The binder covered a loop-rich face of a DUF488 domain-containing protein from a Clostridiaceae bacterium, where exposed aromatic side chains and backbone groups lay beside a short, polar helix. All structures and binding effects described here came from computation rather than measurement.

Target sequence: MITTSYMANYRKFGNRTPVCIMRWKPKYFDGIYFSSLAPSSENLSSYKDGRISFGTFHDDMLKQLEVLNPREVLHQLEQLGSDIVLLCTCKDYEHCHRKIVADWLSKELNIEIKEL

Starting design, a three-helix minibinder of 75 residues: GPQLEVTPELEAEAREIVEPFMEDYRRIRARKAAGEPLSEQERAALLDLSGMNDEEIAEAMFAYQLSILARRQQQ

In silico complex, binder last:
């Protein structure tokens, strides 16, 4: 089962495998990083700098995701654990790439993905 | 039910990981401000964490490390 959350909400994760979907991979941290689900640096910087709207960020993120095979993504996530929580740092789910990923997987695979 | 058991020992371990990370993050930020070249991972860190203050970054990184450490102890 796949869910989403933000890192500071860790008390809600239970026994779910935490999987970070950010481009950055800290060298000190043990953890699981799935960076193909992170936005490109150009898309993210454009959005964070206010050069594009969230709607444009969303559409550009979907173009990234469309080159991936959603069943292979699901298979790779399931190899990490039976229950997964996809994480980024931002508390604002409605304006975060984790929502875009969740919506894309939900639609392509006909599964339900909930924010914790 | 209690899913993650967080102990003072796990908190101390997570803090020991996060502290040098925060020192490195501040150095990366200073190097960028000085116009020095950054690696792809250093640029990614600044971008992914932009918009957060140091306390928020430390909290997020601490929480993430805690979740990994606590889960491993229960595995």
């Amino acid at each position: 089962m796949i869910t989403t959350s933000y890192m500071a909400n860790y008390r809600k994760f239970g026994n779910r495998t935490p999987v970070c979907i950010m481009r950055w991979k800290p060298k000190y941290f043990d953890g699981i990083y799935f960076s193909s689900l992170a936005p490109s640096s150009e898309n993210l910087s454009s959005y964070k700098d206010g050069r594009i709207s969230f709607g444009t960020f969303h559409d550009d993120m979907l173009k990234q995701l469309e080159v991936l095979n959603p069943r292979e993504v699901l298979h790779q996530l399931e190899q990490l654990g039976s229950d997964i929580v996809l994480l980024c740092t931002c508390k604002d789910y409605e304006h975060c790439h984790r929502k875009i990923v969740a919506d894309w997987l939900s639609k392509e695979l006909n599964i339900e993905i909930k924010e914790l | 039910g209690p899913q993650l058991e967080v102990t003072p020992e796990l908190e101390a371990e997570a803090r020991e990981i996060v502290e040098p990370f925060m020192e490195d993050y501040r150095r990366i930020r200073a190097r960028k401000a000085a116009g020095e070249p950054l690696s792809e991972q250093e640029r990614a860190a600044l971008l992914d964490l932009s918009g957060m203050n140091d306390e928020e970054i430390a909290e997020a990184m601490f929480a993430y490390q805690l979740s990994i450490l606590a889960r491993r102890q229960q595995q």

Each candidate was made from the working design, the best one up to that point, and compared with it.

## Candidate 1

Q3→L/D24→H/L47→D was classed as affinity-enhancing in the prediction. In the binder's second helix, L47 had rested on target S41, L44 and S45. Aspartate kept the contacts with L44 and S45 and added a hydrogen bond to S45, which may have suited this partly polar site despite the like charge of target D49 nearby. Binder L3 settled against target G14, while H24 lost the aspartate's hydrogen bond to target Y28. No single substitution could be credited, and all three were carried forward.

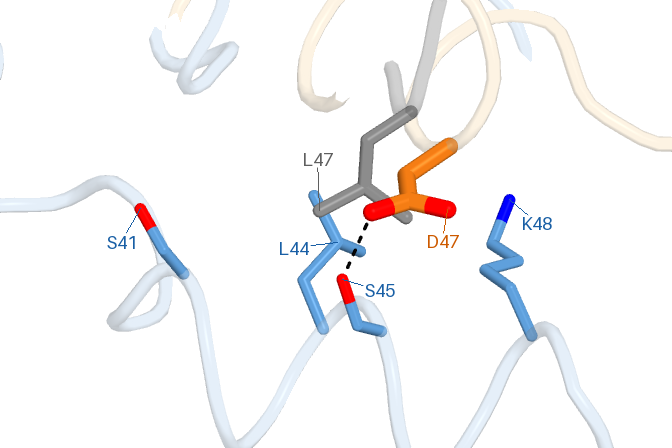
L47→D beside target S41, L44, S45 and K48, with the old side chain in gray, the new one in orange and target residues in blue. Each close-up shows one of several predicted models, with close polar atoms joined by dashes; only those that persist from model to model count as bonds in the text.

## Candidate 2

Between the working design and G1→M/S50→E/R72→K, the better predicted binder was the working design. Methionine extended the binder's N-terminus over target G14, N15, R16 and D83. Binder E50 lay against target K48 as serine had, without forming a salt bridge, and K72 preserved the salt bridge to target D30. Binder I68 lost touch with target I32, but the contacts did not clearly explain the decline. The substitutions were dropped.

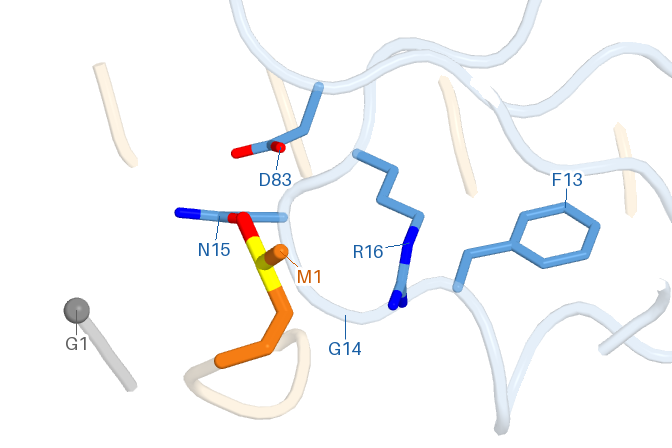
G1→M near target F13, G14, N15, R16 and D83, with the old binder laid onto the new pose.

## Candidate 3

A45→V made the binder far inferior to the working design in predicted binding and was discarded. Both side chains sat against target W24, but with valine, neighbouring contacts along the second helix disappeared: binder E40 with target S41, D47's backbone hydrogen bond to target K48, and D48 with target R23. The branched side chain was probably too bulky for the space beside the tryptophan and nudged the helix away.

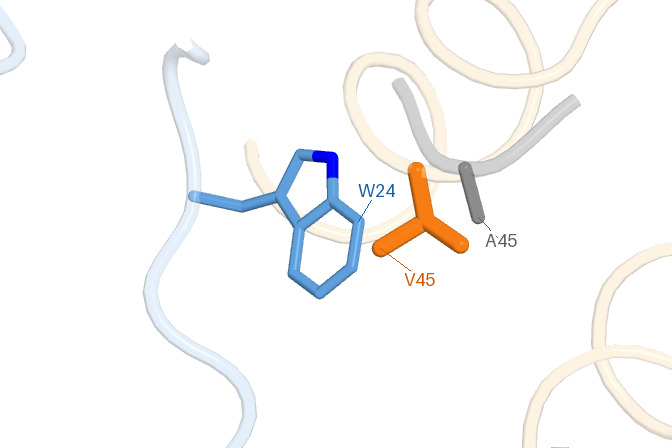
A45→V against target W24.

## Candidate 4

Under Y64→F, predicted affinity held about steady. Y64, in the binder's third helix, lay among target M7, P18, C20, F29, G31 and L87 and hydrogen-bonded to the backbone of target I32. Phenylalanine gave up that bond and some packing, but still reached target M7, C20 and L87 and added Y33. This suggested that the hydroxyl was dispensable as long as a ring filled the hydrophobic pocket. The working design kept tyrosine.

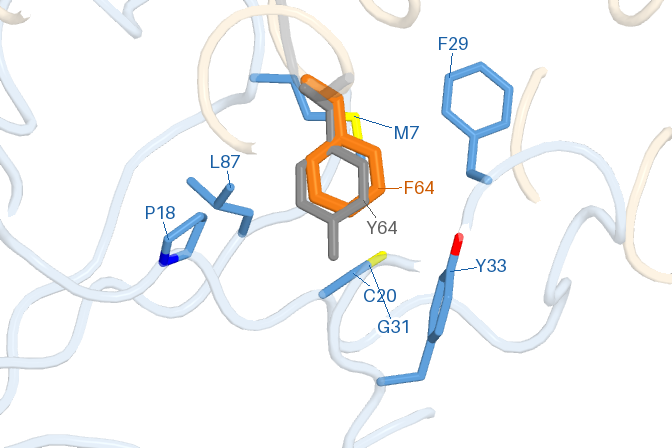
Y64→F among target M7, P18, C20, F29, G31, Y33 and L87.

## Candidate 5

R71→L came out as affinity-enhancing in the model and entered the working design. Near the end of the third helix, arginine had both lain against target T17 and hydrogen-bonded to it, whereas leucine kept only the packing. The contacts alone did not account for the gain. Possibly a compact, helix-favoring side chain cost less to hold at this edge than a long, charged one.

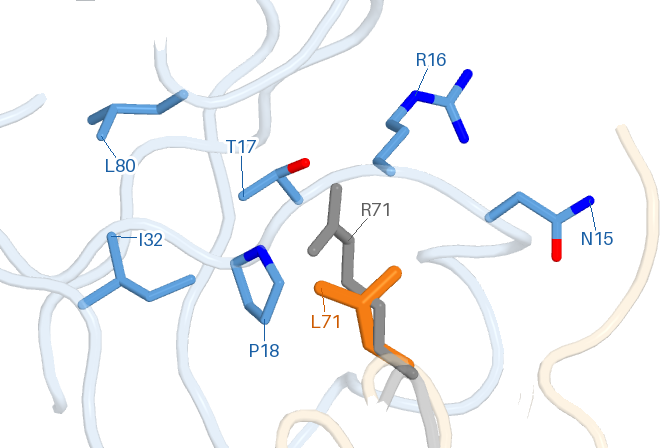
R71→L near target N15, R16, T17, P18, I32 and L80.

## Candidate 6

Of the working design and E40→Q/A60→Y/Y64→L, the working design was predicted to bind far better, and it stayed. Binder L64 touched only target M7 and W24, giving up most of the tyrosine's pocket and its bonds to the target backbone. Binder Y60 reached target A8 and T89, hydrogen-bonding to the latter's backbone, while Q40 lost the bond to target S41. The first helix also lost contacts with target F29. Emptying the pocket was a plausible cause, though the three changes could not be separated.

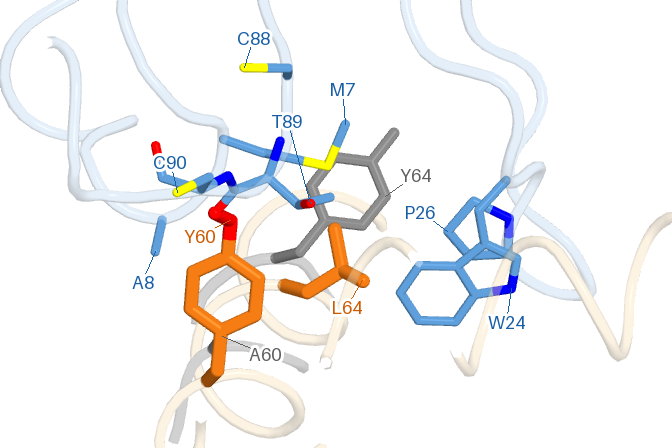
Y64→L and A60→Y near target M7, A8, W24, P26 and T89, with the old binder laid onto the new pose.

## Candidate 7

L4→S/F21→Q/Q74→R was expected to make the binder superior to the working design. In the first helix, F21 had lain on target W24, P26 and F29. Glutamine retained these contacts, added target Y28 and hydrogen-bonded to the backbone of K27 and Y28, an exposed loop that an amide could engage and a phenyl ring could not. Binder R74 gained a hydrogen bond to the backbone of target N15, while S4 made no lasting contact. The new polar bonds may have helped, although neither substitution was tested alone. All three changes were adopted.

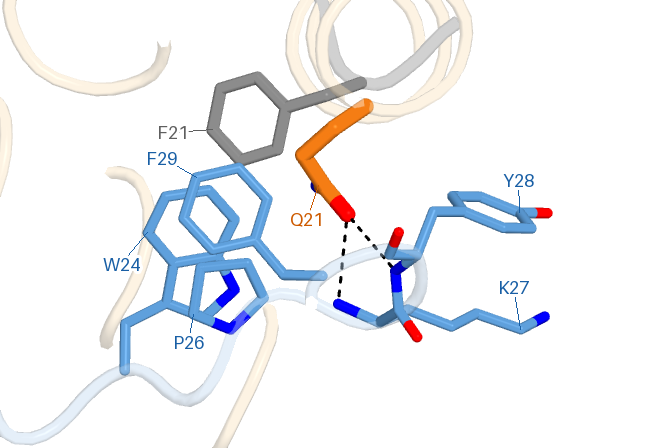
F21→Q against target W24, P26, K27, Y28 and F29.

## Candidate 8

With S4→L, modelled affinity stayed about level. The restored leucine in the binder's N-terminal loop lay on target Y10 and R11, with a backbone-to-backbone hydrogen bond to R11. Elsewhere, binder Q21 lost its bond to target Y28. Serine was retained, although this reversal suggested that it had contributed little to the previous gain.

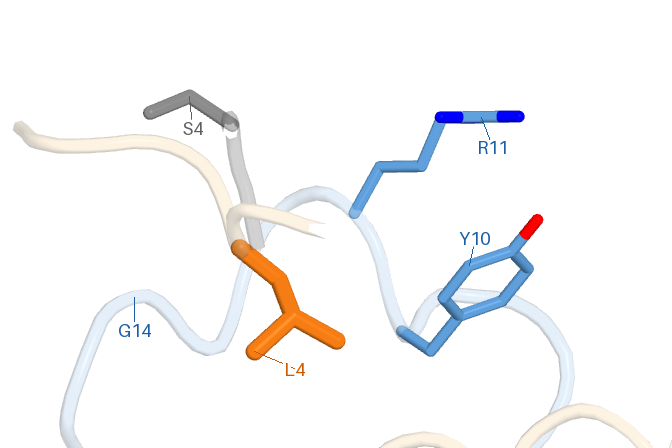
S4→L near target Y10, R11 and G14, with the old binder laid onto the new pose.

## Candidate 9

E40→F/A63→L/R72→H was predicted to be strongly affinity-reducing and was set aside. The binder could not be placed reliably, so its new contacts were unknown. In the working design, E40 hydrogen-bonded to target S41, A63 sat against target Y10, and R72 formed a salt bridge with target D30. Losing the polar partners, crowding Y10, or both could have been responsible.

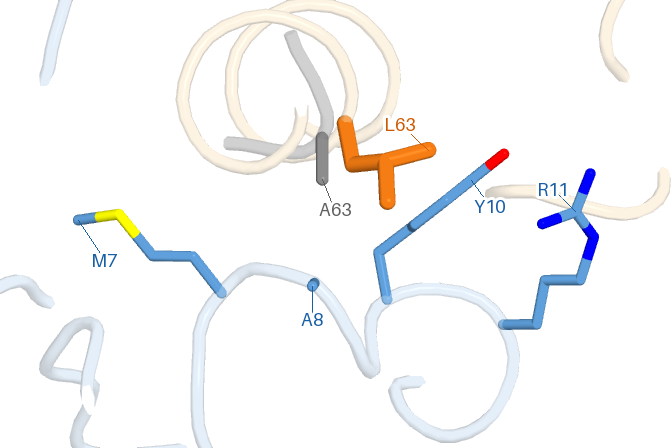
A63→L near target M7, A8, Y10 and R11, with the variant laid onto the earlier design's pose.

## Candidate 10

Between P2→G/P20→A/Q21→N and the working design, neither was the clearly better predicted binder. The shorter N21 kept the hydrogen bonds to the backbone of target K27 and Y28 but no longer reached W24 or P26. Binder A20 leaned on target Y28, and G2 only grazed target N15, where proline had rested. A shorter amide thus seemed tolerable in this combination. The working design was unchanged.

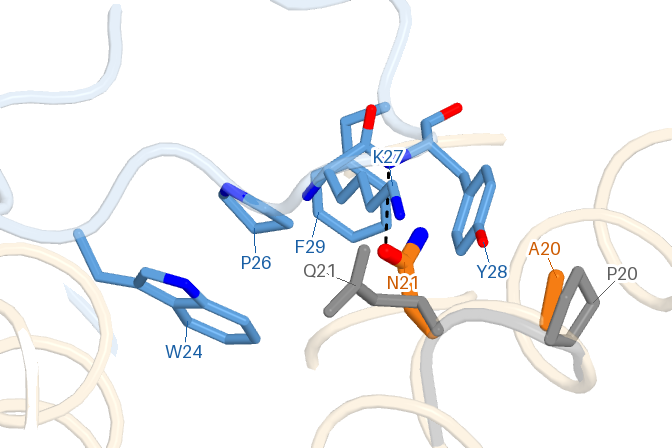
Q21→N and P20→A beside target W24, P26, K27, Y28 and F29.

## Candidate 11

For predicted binding, D47→N/E59→I/A60→K left the binder far below the working design, and it was not kept. No dependable binding arrangement emerged. Binder D47 had hydrogen-bonded to target S45, E59 had lain on target A8, and A60 on target M7. Asparagine removed a charge close to target D49, but any benefit was hidden. A long, charged lysine may have fitted poorly against M7, though the cause remained unresolved.

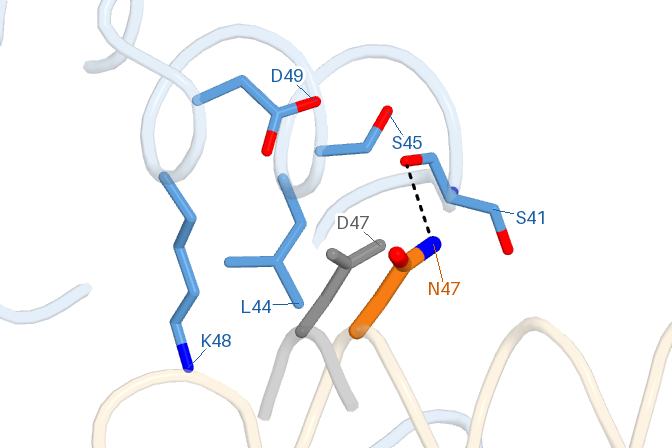
D47→N near target S41, L44, S45, K48 and D49.

## Candidate 12

Under Q21→K/Y64→P/Q65→W, computed affinity fell sharply, and the working design stood. The model gave no trustworthy placement for this candidate. All three original side chains had hydrogen-bonded to the target backbone: Q21 at K27 and Y28, Y64 at P18 and I32, and Q65 at D30. Proline also removed the pocket-filling ring and, lacking a backbone NH, probably disturbed the third helix.

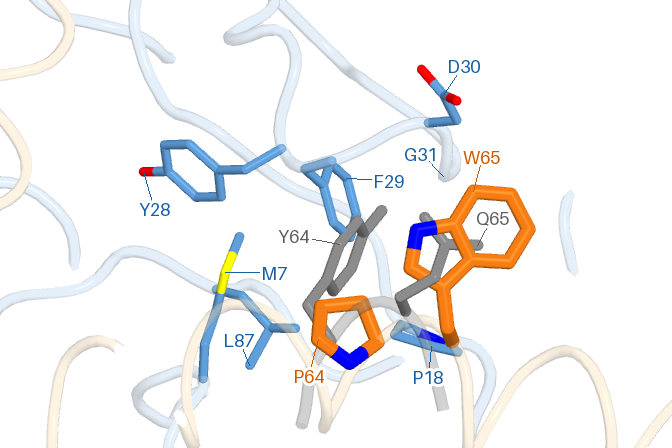
Y64→P and Q65→W near target M7, P18, Y28, F29, D30, G31 and L87.

## Candidate 13

The prediction classed Q41→R/E59→D/S67→L as strongly affinity-reducing, and it was dropped. Binder Q41 had bonded to the backbone of target R23 and K25 while lying on W24. Arginine kept only the K25 bond and moved against target K27, bringing positive charge to an already basic loop. Binder L67 touched target F29 in place of F13 and P18, and D59 scarcely reached target A8. Since binder Q21 also lost target W24 and P26, the larger side chains may have unsettled the wider fit.

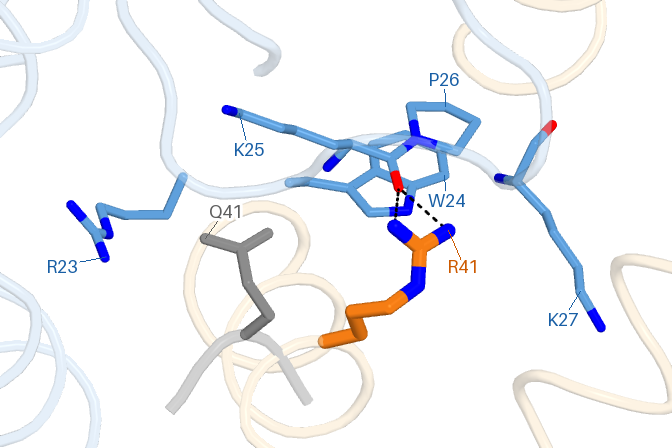
Q41→R beside target R23, W24, K25, P26 and K27.

## Candidate 14

Set against P20→F/D48→W/Y64→I, the working design was by far the better predicted binder and remained in place. Binder W48 spread onto target A38, P39, L44 and H97, but lost the aspartate's hydrogen bonds to the backbone of target R23 and W24. Binder I64 retained only target M7 and F29, while F20 rested on target Y28. The extra hydrophobic contact apparently could not make up for lost backbone bonds and a poorly filled pocket.

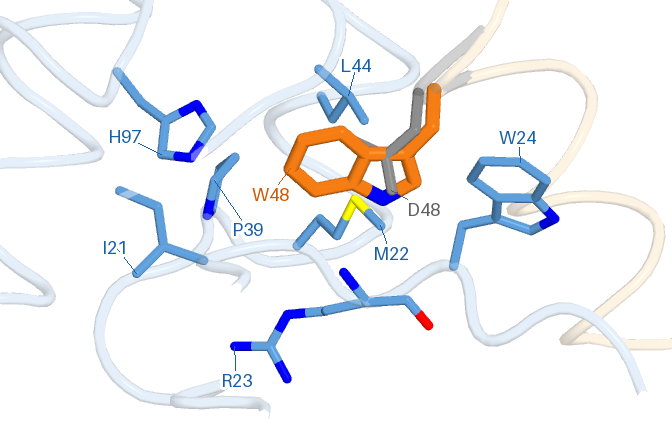
D48→W among target I21, M22, R23, W24, P39, L44 and H97.

## Candidate 15

A60→Y/Y64→I/R72→Y was expected to leave the binder much inferior to the working design and was not adopted. Binder Y60 spread across target M7, M22, W24 and T89, while I64 lost target P18, C20 and L87 along with the tyrosine's hydrogen bonds. Y72 offered nothing in place of the salt bridge to target D30, and the whole binder shifted. As in candidate 6, a ring at position 60 did not appear to replace one at 64.

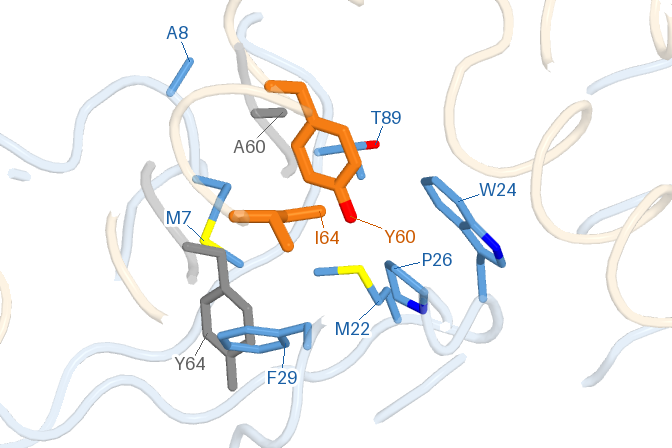
Y64→I and A60→Y near target M7, A8, M22, W24, P26, F29 and T89.

## Candidate 16

Predicted affinity went down steeply under L3→Y/Q21→W/L71→E, so the working design was kept. Binder W21 touched only target W24, losing the rest of the loop and the bonds to its backbone, perhaps because the indole was too large to lie along it. Binder Y3 exchanged target R11 for F13 while staying on Y10, and E71 found no steady partner. Binder Y64 also lost its bond to target P18. The blame could not be assigned to one substitution.

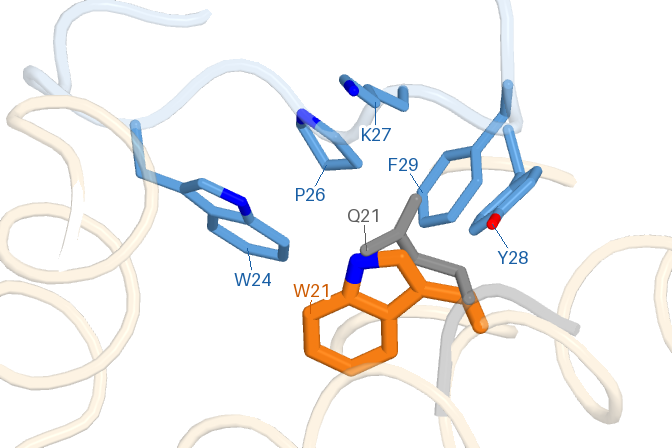
Q21→W beside target W24, P26, K27, Y28 and F29.

## Candidate 17

Q21→F/A63→G/Q65→T was classed as roughly affinity-neutral in the prediction and was not carried forward. Binder F21 lay on target W24, P26 and Y28 without the glutamine's hydrogen bonds. T65 traded a bond to the backbone of target D30 for packing on F29, and G63 drew away from target Y10. New contacts from binder F62 to target Y10 and I68 to target F29 may have compensated. An amide at position 21 therefore did not seem essential.

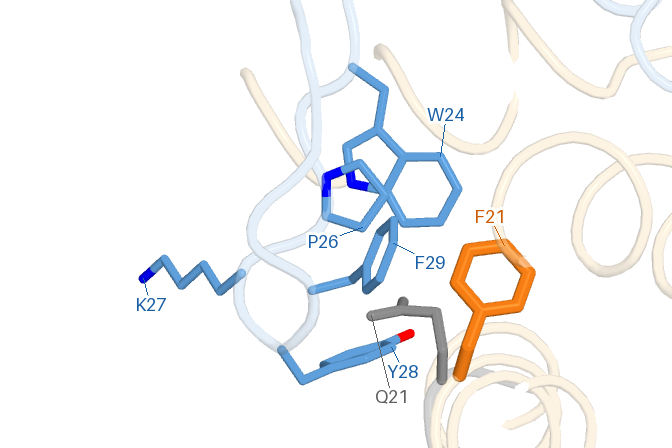
Q21→F against target W24, P26, K27, Y28 and F29.

## What the predictions favored

The best design overall was candidate 7, carrying Q3→L/L4→S/F21→Q/D24→H/L47→D/R71→L/Q74→R. It was predicted to bind far better than the starting design, with a confidently modelled interface.

Final sequence: GPLSEVTPELEAEAREIVEPQMEHYRRIRARKAAGEPLSEQERAALDDLSGMNDEEIAEAMFAYQLSILALRQRQ

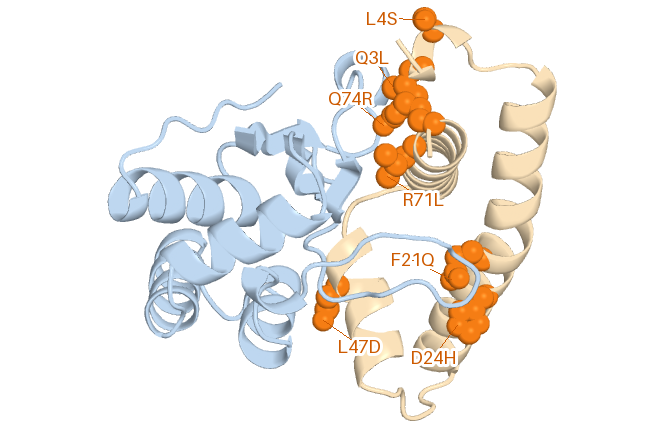
The final complex, with the target in pale blue, the binder in pale orange and side chains that differ from the start as orange spheres.

In the binder's third helix, the predictions favored tyrosine or phenylalanine at 64, in the pocket formed by target M7, C20 and L87. The small A60, A63 and S67 lay around it, R72 paired with target D30, and R74 reached the backbone of target N15. Leucine was preferred to arginine at binder position 71.

Around target W24, they favored alanine at binder position 45, with Q41 and D48 bonding to the loop's backbone and D47 to target S45. Binder position 21 accommodated glutamine, asparagine or phenylalanine in the combinations tried, while position 4 took serine or leucine equally well.

The clearest thing to avoid was extra bulk at binder position 45, as shown by valine alone. Non-aromatic residues at 64, large ones at 60, 63 or 67, arginine at 41, tryptophan at 48, and tryptophan or lysine at 21 all accompanied large predicted losses, though always alongside other substitutions. Overall, the predictions favored a close fit with a filled aromatic pocket and hydrogen bonds to the target's loops over simply adding larger side chains.